Designing a minibinder against an HNH nuclease domain-containing protein

The target was an HNH nuclease domain-containing protein from Flammeovirga, possibly a single domain of it. Its binding site comprised a largely hydrophobic helix near the C-terminus and the neighboring loops and strands. The binder had 63 residues, arranged as a long N-terminal loop and two helices.

Target sequence: MNKQQQDIAWNKLKPLGKKDPFLWRQDQCGAAIYRYSYGKTTAFGWEVDHIYPKGLQGNITKKAVNGINNSYNLIAMHWKNNKSKSINYPSFNSAVTYDSKKRANVNSNKNFTVNILVQVILRLIFGI

Starting binder sequence: MSKFHPNIDANKEFSPKTNAEPERILAEFKKANAKAEKAGASDEEIEELMEKYINKLLKAAGY

The predicted pose of the binder on its target:
């Protein structure tokens, strides 16, 4: 993912508590991610997630700007949570979440569902 | 213009009470899009139509 796509994906997330939102965010599962750990498989490493999974792109019936990489389909996610999500849509299980007492990501296994507004937007642009 | 997307809070839970309105907006989009494609609309015109209905969805969700 290029820098513009990384910025779009990062900026969709809430800050990690009161920390600098340029440097720290929380993914949908609550995991802490660090801006400069993009593409790294480290404690705060993250990726640009395809909300509607790339592995399911065969279900897409509408041409969208940038295809599967359409900006509405991009969000930052901790690499372990992204791996746990796999091709599951619209619900998936977490792998890690942030523990503020330990100041670290810890193992987690909770179910999360893509926001309904995002789901409807993706149905509109992808024809799914 | 069509490249700028609002920052939708992915962590925000969405009320089930609003599900009927998004479905109606999506159905209206599908009709308008089919008509536009039949009339030979350009990719840019279709993109503008998508943005129009996405903005309706955002308004319905309180953005």
């Amino acid at each position: 993912m290029n820098k513009q796509q990384q910025d779009i994906a990062w900026n969709k997330l809430k800050p990690l508590g009161k920390k600098d939102p340029f440097l720290w965010r929380q993914d949908q599962c609550g995991a802490a991610i660090y801006r400069y750990s993009y593409g790294k498989t480290t404690a705060f490493g993250w990726e640009v997630d395809h909300i509607y999974p790339k592995g399911l792109q065969g279900n897409i019936t509408k041409k969208a700007v940038n295809g599967i990489n359409n900006s509405y389909n991009l969000i930052a996610m901790h690499w372990k949570n992204n791996k746990s999500k796999s091709i599951n849509y619209p619900s998936f299980n977490s792998a890690v979440t942030y523990d503020s007492k330990k100041r670290a990501n810890v193992n987690s296994n909770k179910n999360f569902t893509v926001n309904i507004l995002v789901q409807v937007i993706l149905r509109l642009i992808f024809g799914i | 213009m069509s490249k700028f997307h609002p920052n939708i809070d992915a962590n925000k839970e969405f009320s089930p009470k609003t599900n009927a309105e998004p479905e109606r907006i999506l159905a209206e989009f599908k009709k308008a899009n089919a008509k536009a494609e039949k009339a030979g609309a350009s990719d840019e015109e279709i993109e503008e139509l998508m943005e129009k209905y996405i903005n309706k969805l955002l308004k319905a969700a309180g953005y």

All structures and binding outcomes here were computed from modeled complexes, and none was measured. Each trial altered the running best, initially the starting design, and was compared with it.

The first trial made the substitution L26V in the binder's first helix, where Leu26 lay against target Arg123 and Leu124. Once it was made, the predicted interaction was weakened. Valine only grazed target Val120 and Arg123, and binder Ile54 also lost contact with Leu124. The shorter side chain probably could not fill the space between the helices.

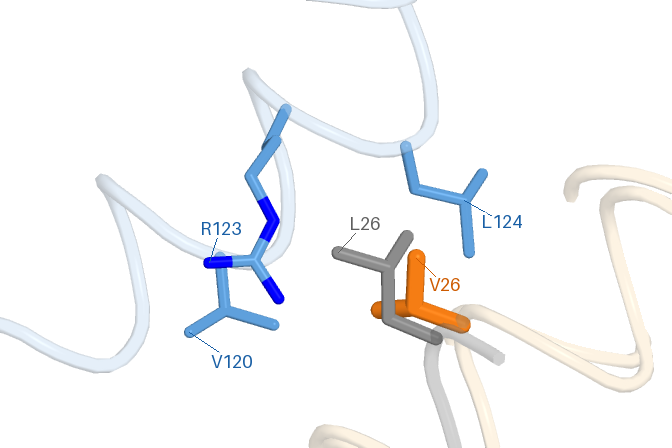
L26V near target Val120, Arg123 and Leu124, with the old side chain gray, the new one orange and target residues blue. The close-ups each come from a single predicted structure, whose polar contacts are dashed; the text counts only contacts that most of the models share.

A34K, farther along that helix, replaced an alanine with no steady target contact. Modeling suggested that the binder retained its affinity. Lysine found no partner either, which likely explained the indifference, and the substitution was not kept.

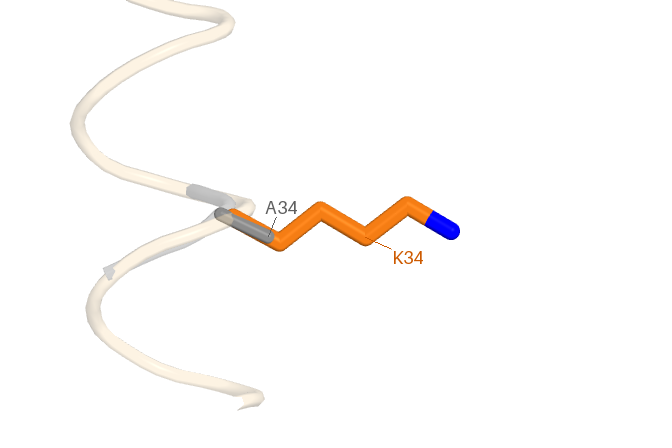
A34K, with no target residue close enough to be drawn.

F14P changed a binder loop residue that rested on target Ile116 and Leu117. The variant was predicted to come out level with the running best. Proline touched target Asn115 and Ile116, so an aromatic ring seemed unnecessary here. Phe14 was nonetheless retained.

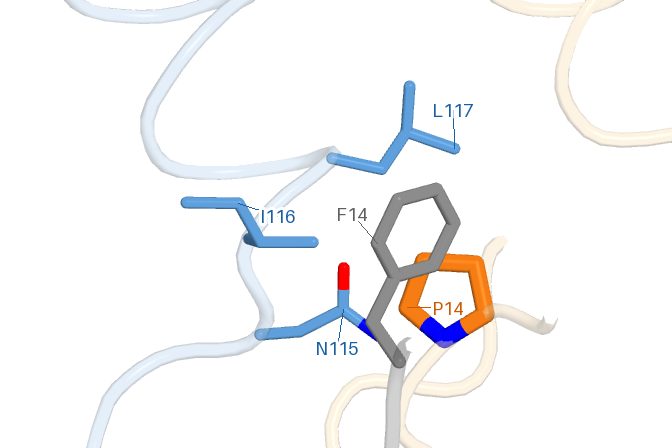
F14P with target Asn115, Ile116 and Leu117.

I8L and A10L were made together in the binder's loop, where Ile8 touched target Tyr72 and Leu117, and Ala10 touched target Ile75. The variant was predicted to bind better and became the running best. Leu8 met target Val118, while Leu10 reached target Gln28, Ile51, Ile75 and Val118 and formed a backbone hydrogen bond with Asn115. Binder Asp9 and Asn11 gained hydrogen bonds to target Asn115 and Gln28, respectively. Filling a hydrophobic recess may have settled the loop, although the trial did not separate the two substitutions.

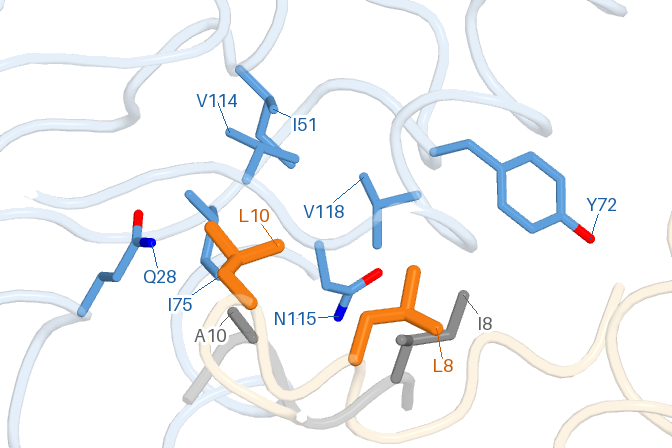
I8L and A10L with target Gln28, Ile51, Tyr72, Ile75, Asn115 and Val118.

E23S altered the binder's first helix, where Glu23 formed a salt bridge with target Arg123. For predicted binding, it was strongly detrimental. Serine made no steady contact, presumably being too short and lacking the charge to pair with arginine.

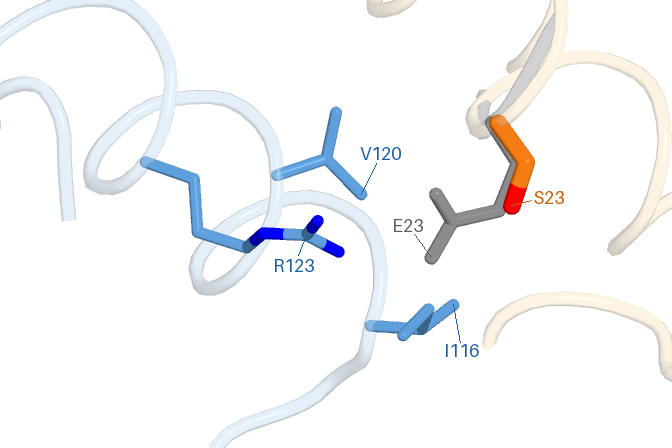
E23S with target Ile116, Val120 and Arg123.

L8Q and E23G replaced the binder's leucine against target Val118 and its glutamate paired with Arg123. After these substitutions, the predicted affinity was lower. Gln8 touched target Lys12 and Val118, whereas Gly23 had no steady partner. Loss of the salt bridge was again a plausible cause, but the effect of glutamine could not be separated from it.

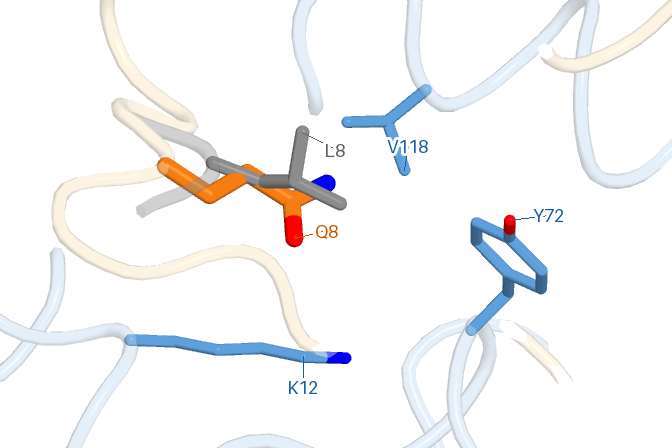
L8Q with target Lys12, Tyr72 and Val118.

F29A and E51G changed both binder helices. Phe29 had lain against target Leu124, and Glu51 had hydrogen-bonded to target Tyr72. Once both were made, the modeled interaction was severely undermined. Alanine still touched Leu124, and glycine made no steady contact. The smaller hydrophobic surface, the lost hydrogen bond and glycine's tendency to loosen helices could each have contributed.

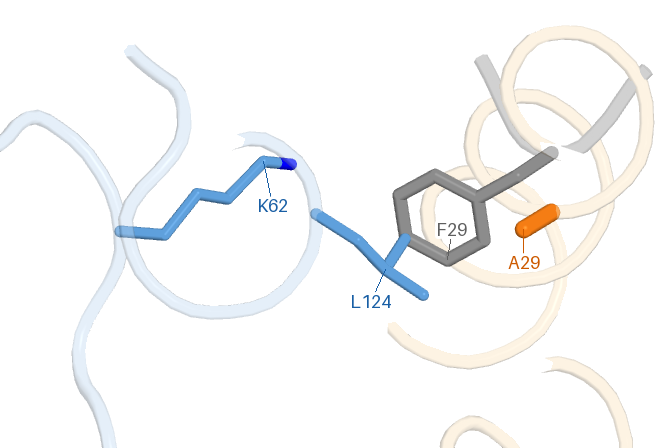
F29A with target Lys62 and Leu124.

L8I and D43Q replaced binder Leu8, against target Val118, and Asp43, which formed a salt bridge with target Lys63 from the second helix. Modeling suggested that affinity was maintained. Ile8 touched target Leu117 and Val118, and Gln43 lay along Lys63 and hydrogen-bonded to its backbone, perhaps compensating for the lost charge pair. Neither substitution was kept.

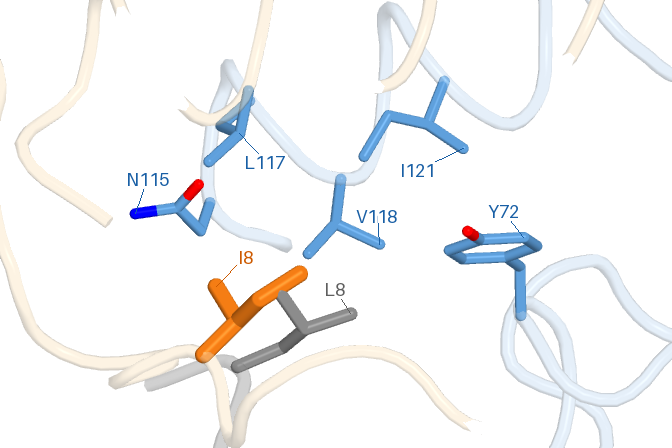
L8I with target Tyr72, Asn115, Leu117, Val118 and Ile121.

L57T changed a residue of the binder's second helix that nestled against target Val120 and Ile121. The variant was predicted to fall behind the running best. Threonine touched target Leu117 instead, and although binder Leu58 picked up Ile121, a small polar side chain probably suited this hydrophobic surface poorly.

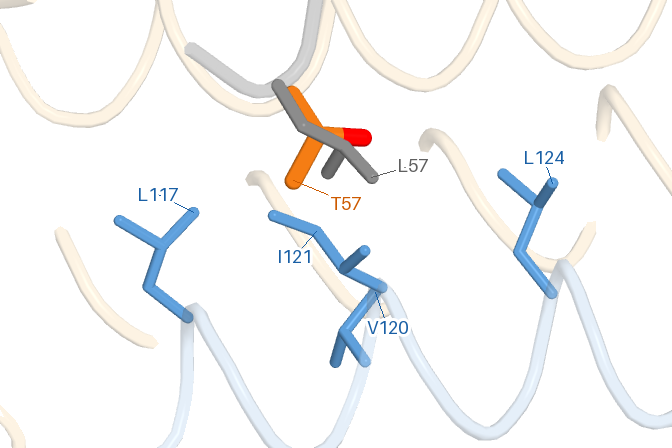
L57T with target Leu117, Val120, Ile121 and Leu124.

N19V and E51K replaced binder Asn19, which brushed target Ile116 from the first helix, and Glu51, the hydrogen-bond partner of target Tyr72. The variant was predicted to bind about as well and was not adopted. Valine settled against Ile116, while lysine had no steady contact. Either the hydrogen bond mattered little or the new packing offset its loss.

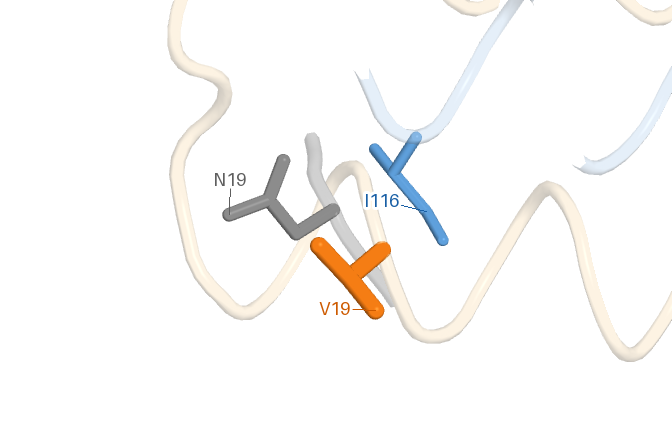
N19V with target Ile116.

N7V changed a binder loop residue that only skimmed the target from Asn11 to Lys14. For predicted binding, it was beneficial, and the variant became the running best. Valine lay against target Lys12 and Lys14, whose side chains offer hydrocarbon surface beneath their charged tips. Binder His5 also gained target Ile8 and Lys12, and binder Asn11 reached target Phe112. These gains apparently outweighed contacts lost by binder Leu8 and Leu10.

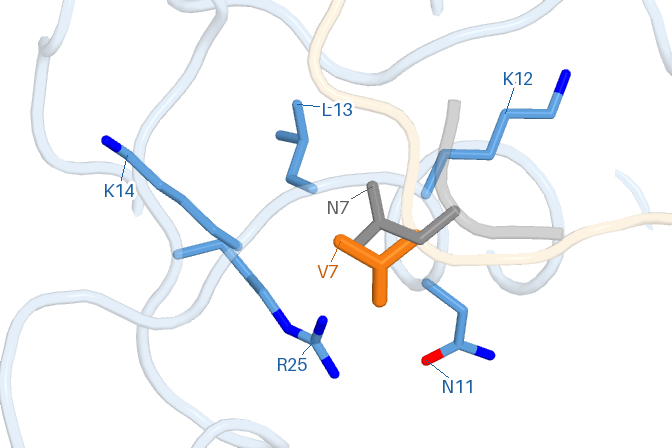
N7V with target Asn11, Lys12, Leu13, Lys14 and Arg25.

L57W returned to the binder leucine that lay against target Val120 and Ile121. After this substitution, the predicted affinity was much lower. Tryptophan touched target Leu117 and Val120 and hydrogen-bonded to the Leu117 backbone, but it lost Ile121, and binder His5 and Val7 shed contacts. Its bulk may have shifted the binder. Together with L57T, this suggested that the position needed both leucine's size and its hydrophobicity.

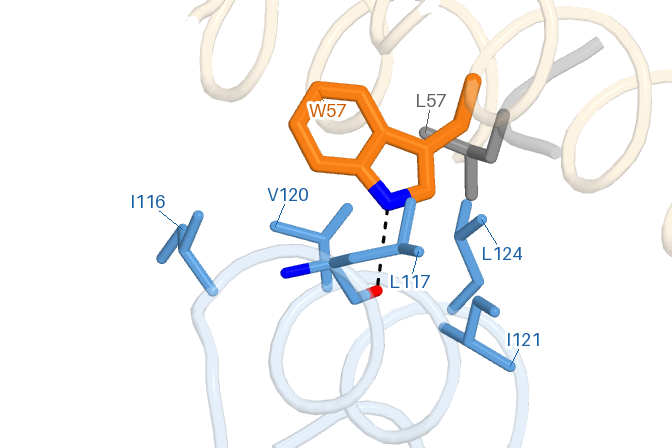
L57W with target Ile116, Leu117, Val120, Ile121 and Leu124.

L10Y replaced the binder loop leucine that touched target Gln28, Ile75 and Val118 and shared a backbone hydrogen bond with Asn115. Once it was made, the predicted interaction was greatly weakened. Tyrosine touched target Lys12, Ile51, Ile75 and Val118, but that hydrogen bond and the Gln28 contact disappeared. The ring was probably too large for the recess and displaced the loop.

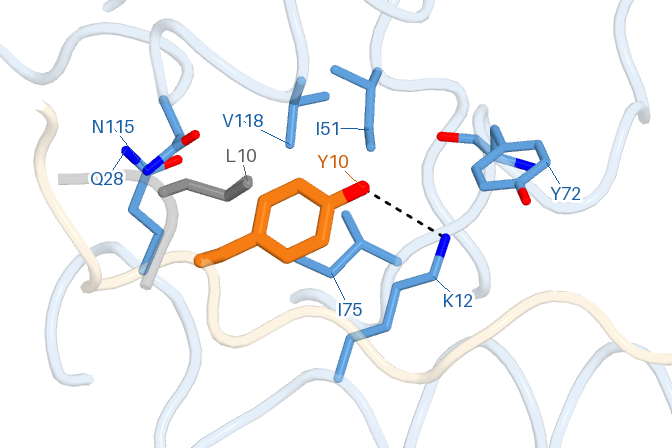
L10Y with target Lys12, Gln28, Ile51, Tyr72, Ile75, Asn115 and Val118.

P22L changed a proline early in the binder's first helix that rested on target Val120. Modeling suggested that the binder gained a great deal of affinity, and the variant became the running best. Leucine lay against target Leu117, while binder Lys3 replaced Met1 at target Tyr72 and binder Leu58 gained Ile121. Leucine may have fitted the hydrophobic ridge better and regularized the helix by restoring a backbone NH, though the contacts alone did not explain so large a gain.

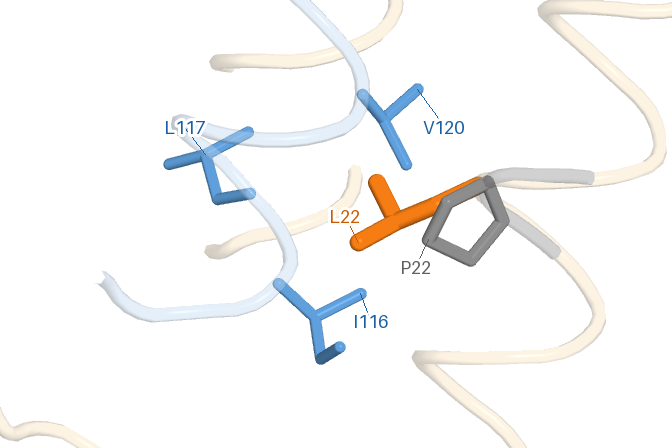
P22L with target Ile116, Leu117 and Val120.

I54M altered the binder's second helix, where Ile54 sat among target Tyr72, Ile121, Leu124 and Ile125. The variant was predicted to come out behind the running best. Methionine lost Leu124, and the hydrogen bonds from binder His5 and Glu51 to target Ser71 and Tyr72 also went. A flexible, unbranched chain probably filled this hollow less snugly.

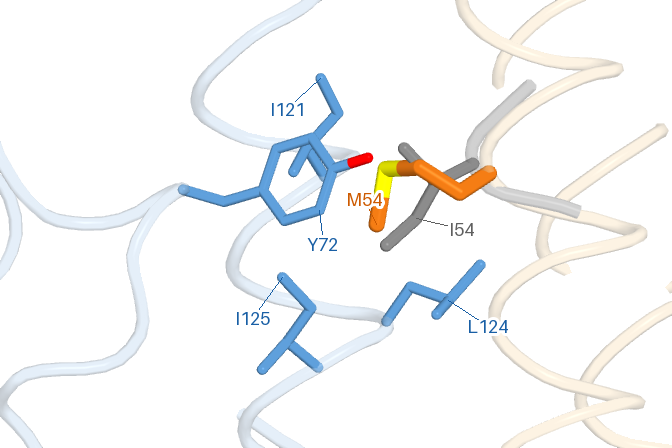
I54M with target Tyr72, Ile121, Leu124 and Ile125.

L8I was then tried alone, at a binder position that now shared a backbone hydrogen bond with target Lys12. The variant was predicted to bind about as well. Isoleucine preserved the bond, as was reasonable for a main-chain interaction, and Leu8 was retained.

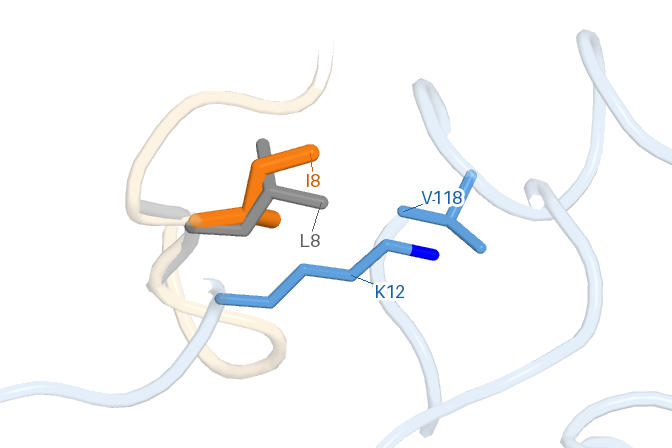
L8I with target Lys12 and Val118.

D9E and F29M replaced binder Asp9, joined to target Asn115 by a hydrogen bond involving the backbone, and Phe29, which lay against target Leu124. For predicted binding, the pair was detrimental. Both new residues kept those contacts, but the loop rearranged: binder Val7 gained target Asn115 and Leu117, while Lys3 and His5 lost contacts. Neither substitution could be singled out as the cause.

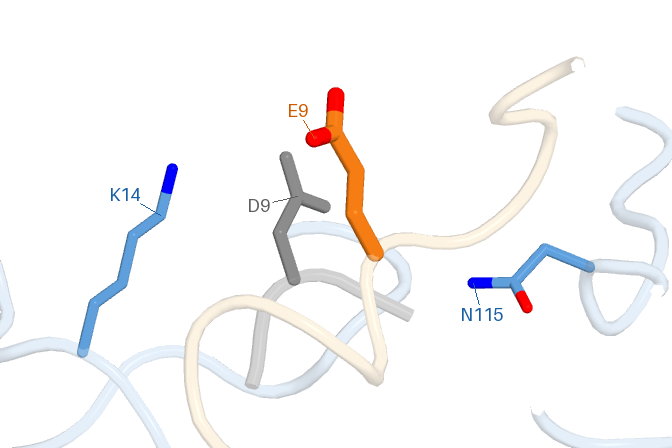
D9E with target Lys14 and Asn115.

Y53H changed a residue of the binder's second helix that made only glancing contact with target Leu124. After this substitution, the predicted affinity was about the same. Histidine was equally peripheral, which probably explained the result, and it was not kept.

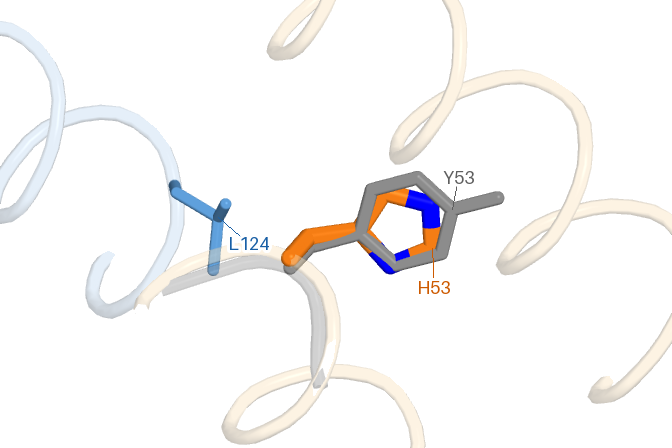
Y53H with target Leu124.

Y53W placed a larger ring at the same binder position, where tyrosine skimmed target Leu124. Once it was made, the predicted interaction was preserved. Tryptophan came no more firmly into contact, suggesting that ring size mattered little at this edge, and Tyr53 stayed.

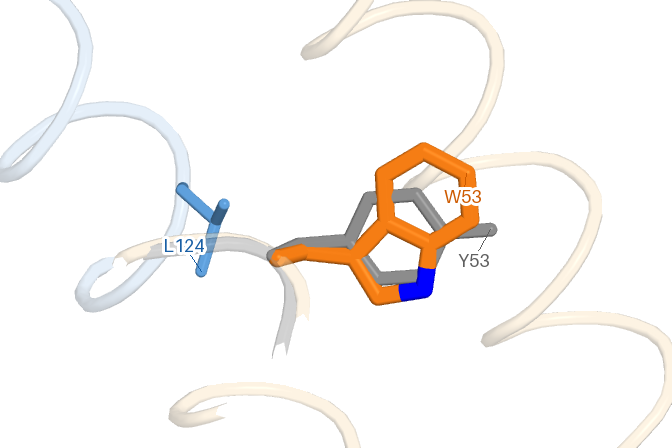
Y53W with target Leu124.

The best design overall was the one reached with P22L, which also carried N7V, I8L and A10L. It was predicted to bind far better than the starting design, and its interface was modeled with confidence.

Final binder sequence: MSKFHPVLDLNKEFSPKTNAELERILAEFKKANAKAEKAGASDEEIEELMEKYINKLLKAAGY

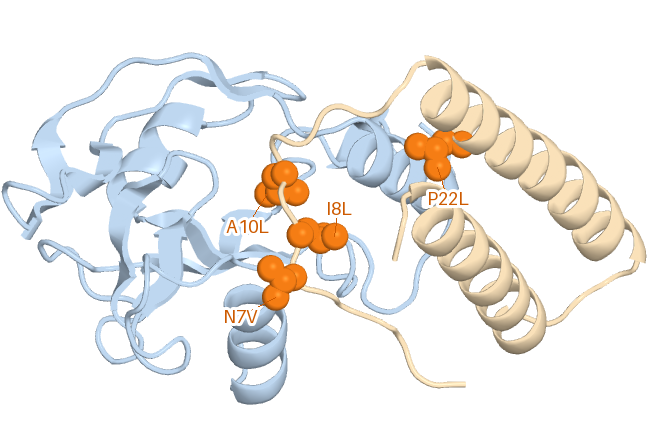
The final complex, with the target pale blue, the binder pale orange and side chains that differ from the start shown as orange spheres.

The predictions favored a close aliphatic fit to the target helix at Leu117, Val120, Ile121, Leu124 and Ile125. Leucine at binder positions 22, 26 and 57 and isoleucine at 54 supplied it. Binder Met50 and Phe29 also covered this surface, although Met50 was never varied and Phe29 was changed only in pairs. Beside these, the models favored a glutamate at binder position 23 to pair with target Arg123.

In the binder's loop, they favored valine at position 7 against target Lys14 and leucine at position 10 against target Gln28 and Ile75, with backbone hydrogen bonds to target Lys12 and Asn115. Position 8 accepted leucine or isoleucine, and positions 14, 34 and 53 tolerated the substitutions tried. The predictions argued against large aromatic rings at binder positions 10 and 57, smaller side chains at 26 and 57, methionine at 54, and loss of the acid at 23.